Substitutions in a minibinder against a molybdopterin-binding domain protein

The starting design was a helical minibinder of 83 residues that lay against its target mainly through helix 1, with some help from helix 3. The target was an oxidoreductase molybdopterin-binding domain-containing protein from Gammaproteobacteria, possibly a single domain of it. All structures and effects on binding were computed, and none was measured.

Target sequence: MRSAYIPGLASGLLMLSLFFGAQAAELRPSDASPSSDTTPVLTIRDHGERQRLSLADIEAAGLYESRFRHFEGPEGRFLGVRLTSLLDEHDISGFQRVRLVAEDGYTVFLNPDELRQKAYLLVTRLDGEPIPRDAFGPLMLVVPEDAEAVMDGHPSMTQWIWGIVELQAL

Starting design: DIELKLKRARALVRMLDMALTYMEQNPDVSQEYRDYVASLKEIIQGFLENLSENYGEMTGEQKEEYEELLDDFQELAARAAQL

Along the binder's helix 1, Lys5, Lys7, Arg8 and Arg14 made polar contacts with target loops, while Met15, Met18 and Tyr22 rested on target Phe71 and the stretch from Asp152 to Met157. On helix 3, Ala78 met target Tyr106 and Ala81 met target Thr158. Every substitution was made in the binder, on the best design so far, and was judged against that design.

Changing arginine 14 to phenylalanine gave a large predicted loss. Arg14 had formed a salt bridge with target Glu72, and the variant could not be placed reliably on the target. Either the missing charge or the rigid ring beside an acidic side chain could have been responsible.

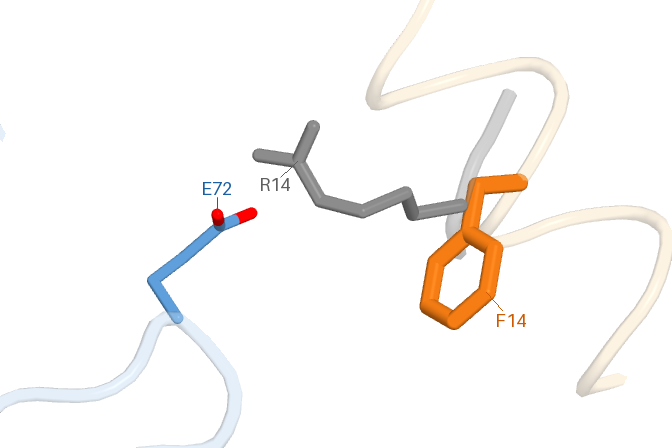
Arginine 14 to phenylalanine near target Glu72, with the old side chain gray, the new one orange and target residues blue. These views use one predicted model apiece and draw its polar contacts as dashes; only those that persist from model to model count as bonds in the text.

Arginine 8 to glutamine, together with alanine 19 to glutamate, brought a large predicted loss. Arg8 had paired with target Asp104, lain against Tyr106 and Trp162, and hydrogen bonded to the Trp162 backbone. Ala19, farther along helix 1, had only grazed target Gly153 and Met157. No dependable binding arrangement emerged, and the two effects could not be separated.

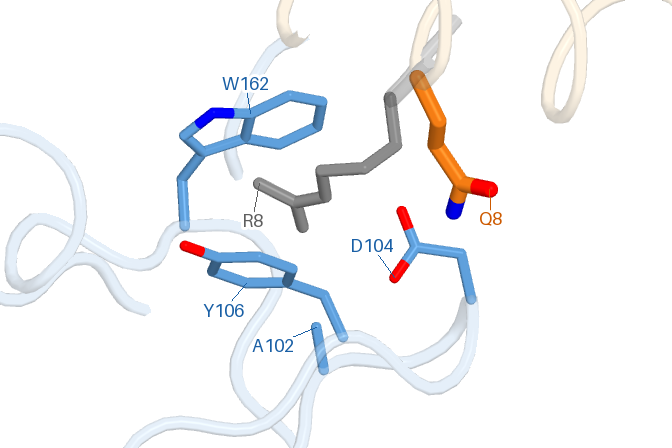
Arginine 8 to glutamine, overlaid on the earlier pose, with target Ala102, Asp104, Tyr106 and Trp162.

On helix 3, alanine 81 to tryptophan produced a predicted loss. The larger side chain kept the contact with target Thr158 and also reached Pro155, so the contacts did not explain the result.

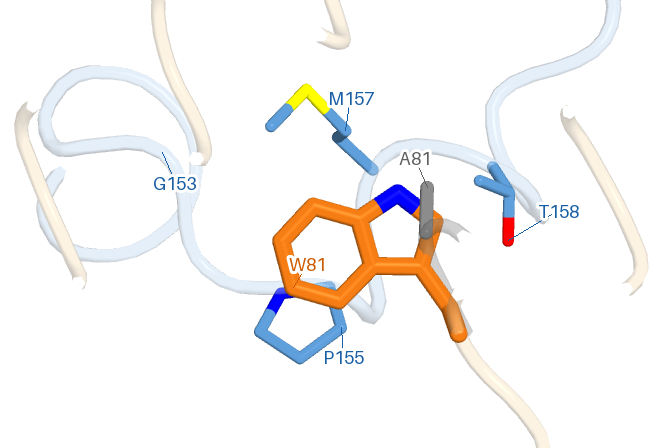
Alanine 81 to tryptophan beside target Gly153, Pro155, Met157 and Thr158.

With arginine 8 to leucine alone, the predicted loss was large, and the binder's position became uncertain. Leucine offers a nonpolar surface, but its side chain can neither pair with target Asp104 nor donate a hydrogen bond to Trp162. This suggested that the site depended on arginine's reach and charged tip.

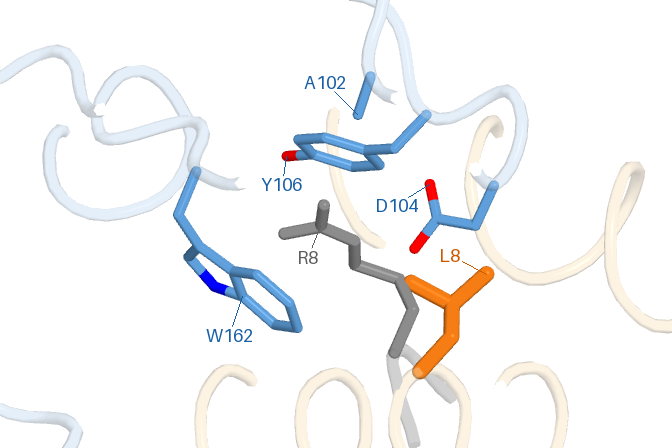
Arginine 8 to leucine, overlaid on the earlier pose, with target Ala102, Asp104, Tyr106 and Trp162.

Tyrosine 22 to lysine led to a large predicted loss. The ring had covered target Asp152, Gly153, His154 and Pro155, and without it no convincing complex was found. A broad, flat side chain probably suited this surface better than a flexible charged one, despite the nearby aspartate.

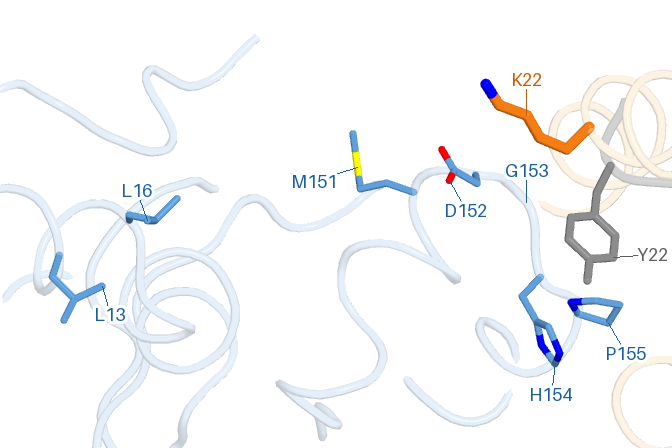
Tyrosine 22 to lysine, with target residues including Asp152, Gly153, His154 and Pro155.

A variant combining arginine 79 to asparagine and leucine 83 to asparagine showed a predicted loss. Neither position, in helix 3 and the tail after it, touched the target consistently before or after. The contacts left the cause open.

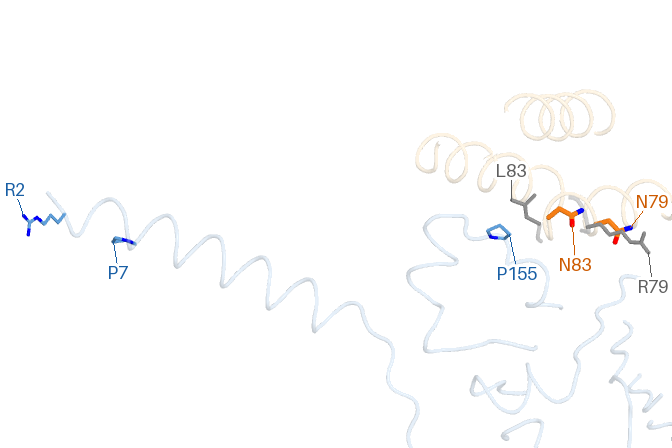
Arginine 79 and leucine 83, each to asparagine, with target Arg2, Pro7 and Pro155.

For methionine 15 to isoleucine, a large loss was predicted. Met15 had nestled against target Phe71 and Met157, whereas the variant had no well-defined placement. Both residues are nonpolar, so shape was the likely cause: isoleucine is shorter and branches next to the backbone.

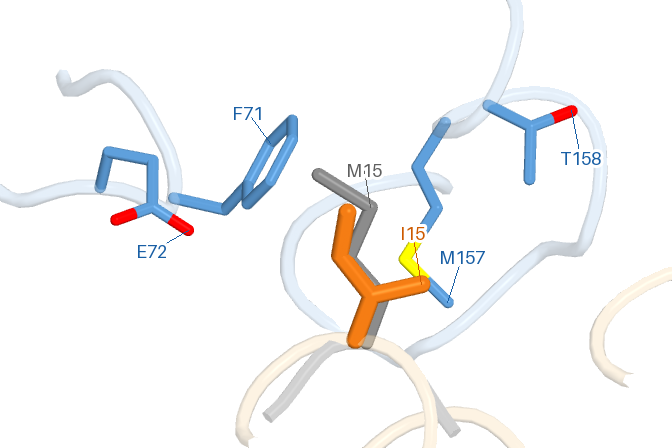
Methionine 15 to isoleucine among target Phe71, Glu72, Met157 and Thr158.

Glutamine 74 to tyrosine left the prediction essentially unchanged. From helix 3, Gln74 had only brushed target Asp104, Gly105 and Tyr106. The new ring settled on Gly105 and Tyr106, but binder Ala78 lost its contact with Tyr106, perhaps an even trade. The starting design remained the best so far.

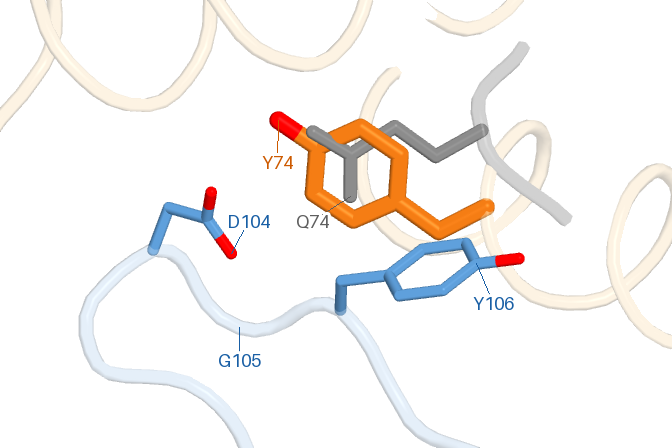
Glutamine 74 to tyrosine beside target Asp104, Gly105 and Tyr106.

Alanine 11 to serine gave a predicted gain and was carried forward. This helix 1 position still lay against target Trp162, and the added hydroxyl hydrogen bonded to target Glu72, plausibly helping by supplying a polar partner with little extra bulk. Elsewhere, binder Leu4, Lys7 and Leu83 picked up contacts with target Asp104, Phe136 and Pro155, respectively, while Leu12 eased away from target Tyr106.

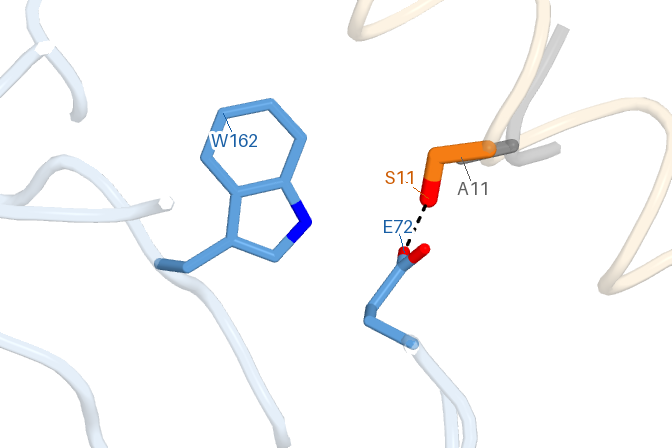
Alanine 11 to serine with target Glu72 and Trp162.

Pairing lysine 7 to asparagine with methionine 18 to histidine caused a large predicted loss. In the best design so far, Lys7 hydrogen bonded to the backbone of target Asp134 and ran along Phe136 and Trp162, while Met18 sat against target Phe71, Met151, Gly153 and Met157. The variant could not be positioned with confidence, and this comparison could not apportion the loss.

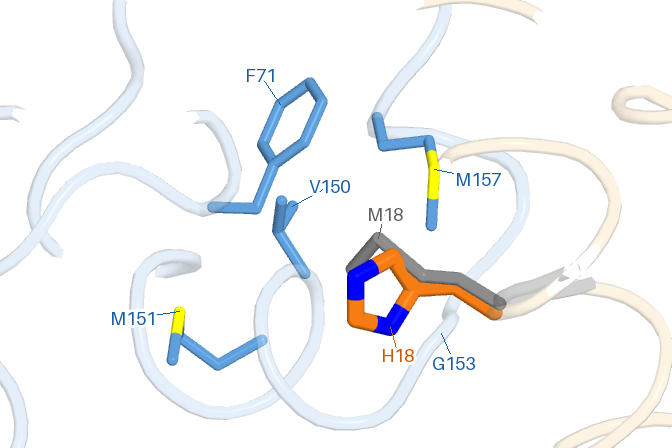
Methionine 18 to histidine among target Phe71, Val150, Met151, Gly153 and Met157.

Lysine 7 to arginine made no appreciable predicted difference and was not kept. Arginine preserved the hydrogen bond to target Asp134 and the contact with Trp162, but leaned on Asp134 in place of Phe136. Binder Gln74 gained a hydrogen bond to the backbone of target Asp104. Either long, basic side chain seemed to serve at position 7.

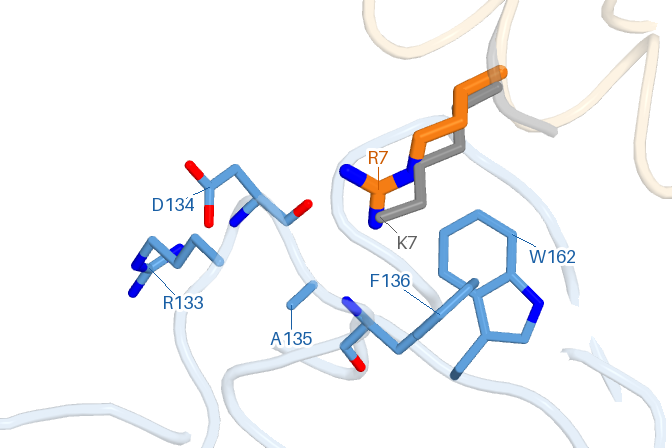
Lysine 7 to arginine near target Arg133, Asp134, Ala135, Phe136 and Trp162.

Glutamine 74 to tyrosine, now alongside Ser11, was again predicted to be neutral and was set aside. Where glutamine had touched target Tyr106, the ring spread over Asp104 and Gly105 too, and binder Leu12 regained Tyr106. Wider contact did not amount to a better design.

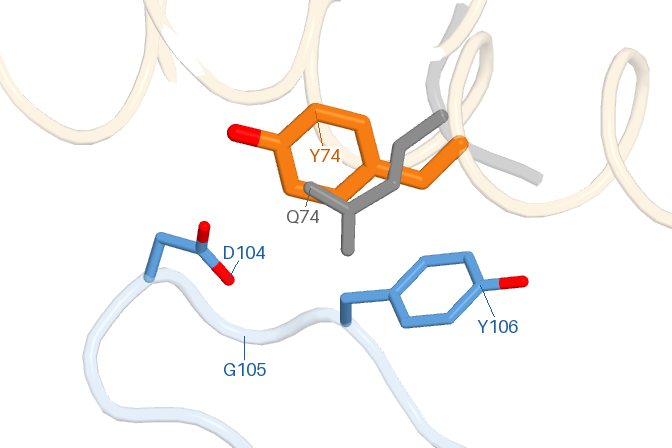
Glutamine 74 to tyrosine with target Asp104, Gly105 and Tyr106.

Arginine 8 to asparagine with alanine 19 to tyrosine resulted in a large predicted loss, with no trustworthy pose. Short, neutral asparagine could not replace the salt bridge to target Asp104, consistent with the earlier variants at position 8. Tyrosine might also have crowded target Gly153 and Met157, which Ala19 had just skimmed.

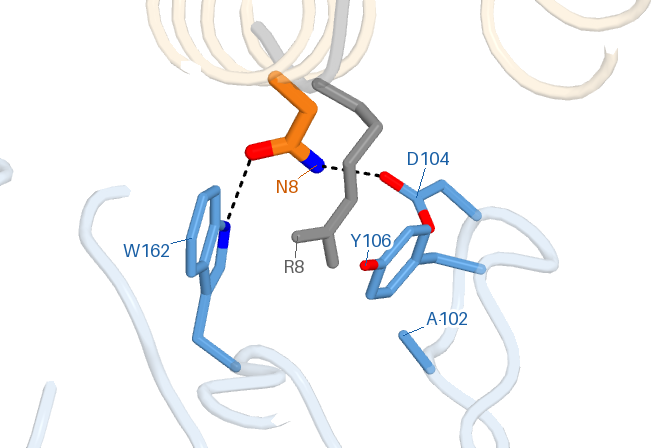
Arginine 8 to asparagine among target Ala102, Asp104, Tyr106 and Trp162.

At the binder's C terminus, leucine 83 to phenylalanine yielded a predicted gain and joined Ser11 in the best design so far. Both side chains rested on target Pro155, but aromatic faces often stack favorably on proline. Neighboring Gln82 also formed a new hydrogen bond to target Thr158, and either feature may have helped.

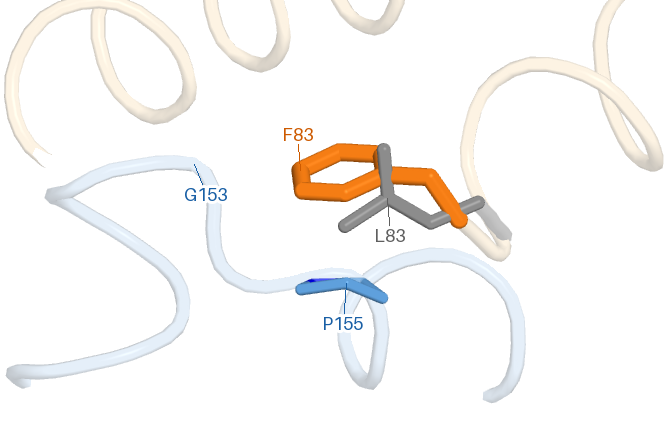
Leucine 83 to phenylalanine beside target Gly153 and Pro155.

On its own, methionine 18 to histidine came out as a large predicted loss. Histidine stayed on target Met157 and hydrogen bonded to the Met151 backbone, but gave up the packing against Phe71, Met151 and Gly153. Binder Lys7 gained a hydrogen bond to the backbone of target Ala135. The new bonds apparently could not make up for methionine's pliable, nonpolar fit, and this substitution may have sufficed for the earlier loss with Asn7.

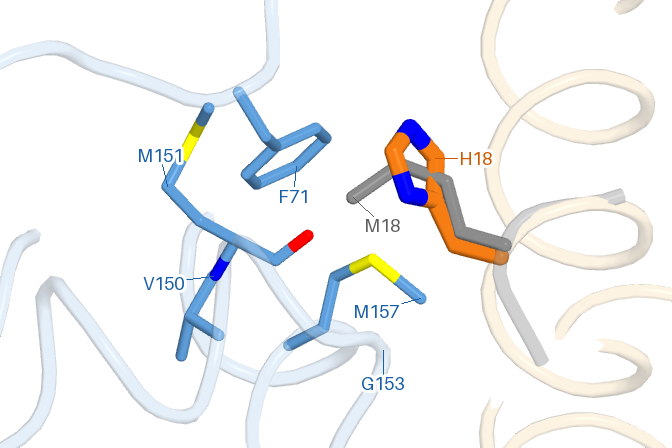
Methionine 18 to histidine with target Phe71, Val150, Met151, Gly153 and Met157.

After arginine 14 to leucine, the prediction held about level, and arginine was retained. In the best design so far, Arg14 made only glancing contact with target Phe71 and Glu72. Leucine lay against both, and binder Ser11 regained contact with target Trp162. Charge was thus dispensable here, so the earlier loss with phenylalanine may have reflected its shape, or the absence then of Ser11 as another partner for Glu72.

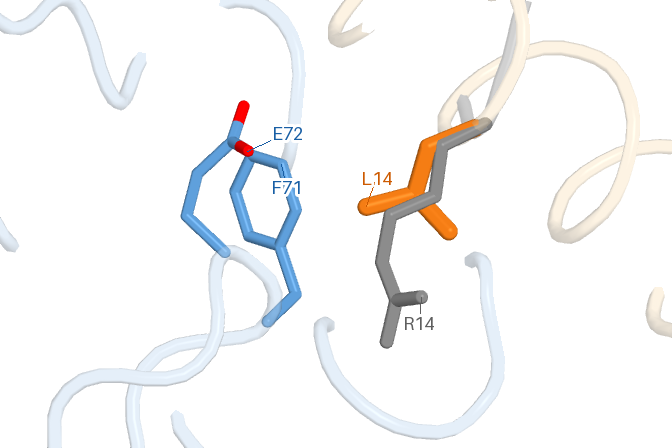
Arginine 14 to leucine beside target Phe71 and Glu72.

Leucine 12 to phenylalanine plus glutamine 74 to valine delivered a predicted gain, and both were kept. The old side chains had scarcely reached target Tyr106, whereas the new ones pressed on it from helices 1 and 3. Binder Ala78 left Tyr106, and Leu4 reached target Trp162. A snugger nonpolar setting for Tyr106 was a plausible cause, though neither substitution was tried alone.

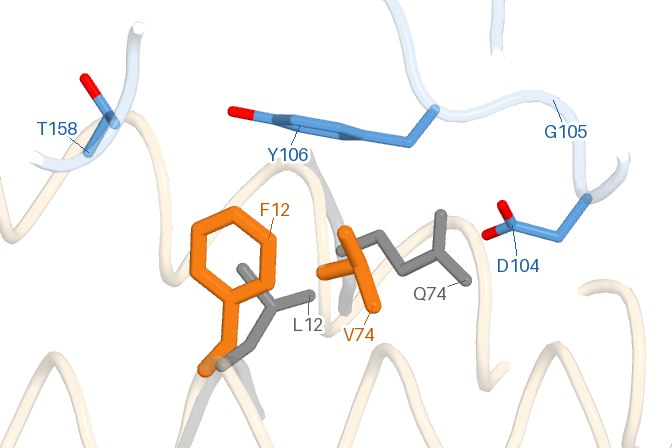
Leucine 12 to phenylalanine and glutamine 74 to valine, with target Asp104, Gly105, Tyr106 and Thr158.

That variant, carrying Ser11, Phe12, Val74 and Phe83, was the best overall. It represented a large predicted gain over the start, and its interface was modelled with confidence.

Final design: DIELKLKRARSFVRMLDMALTYMEQNPDVSQEYRDYVASLKEIIQGFLENLSENYGEMTGEQKEEYEELLDDFVELAARAAQF

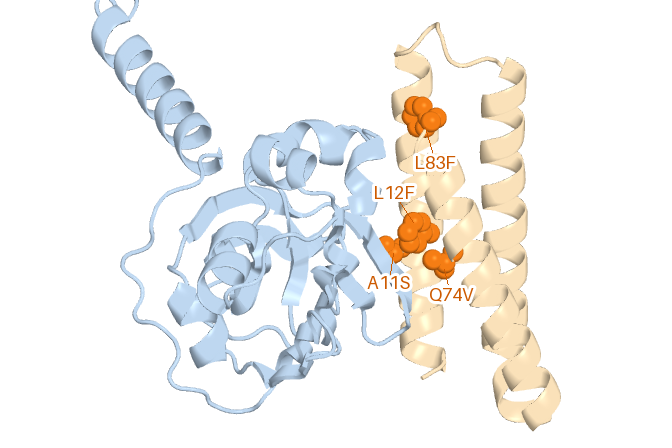
The whole final complex, with the target pale blue, the binder pale orange and side chains that differ from the start as orange spheres.

For this target, the predictions favored an interface carried by the binder's helix 1: arginine at 8 to engage target Asp104 and Trp162, flexible nonpolar methionines at 15 and 18 against target Phe71 and Met157, and tyrosine at 22 over target Asp152 to Pro155. They also favored a small hydroxyl at 11 for target Glu72, an aromatic ring at 83 on target Pro155, and phenylalanine at 12 together with valine at 74 around target Tyr106. Position 7 accepted lysine or arginine, and position 14 accepted leucine once Ser11 and Phe83 were present.

The predictions argued against shorter, neutral residues at 8, isoleucine's branching at 15, histidine's polar ring at 18 and lysine at 22, and, in the starting design, against bulky aromatics at 14 and 81. Added contact alone, as with tyrosine at 74, was not enough for a predicted gain.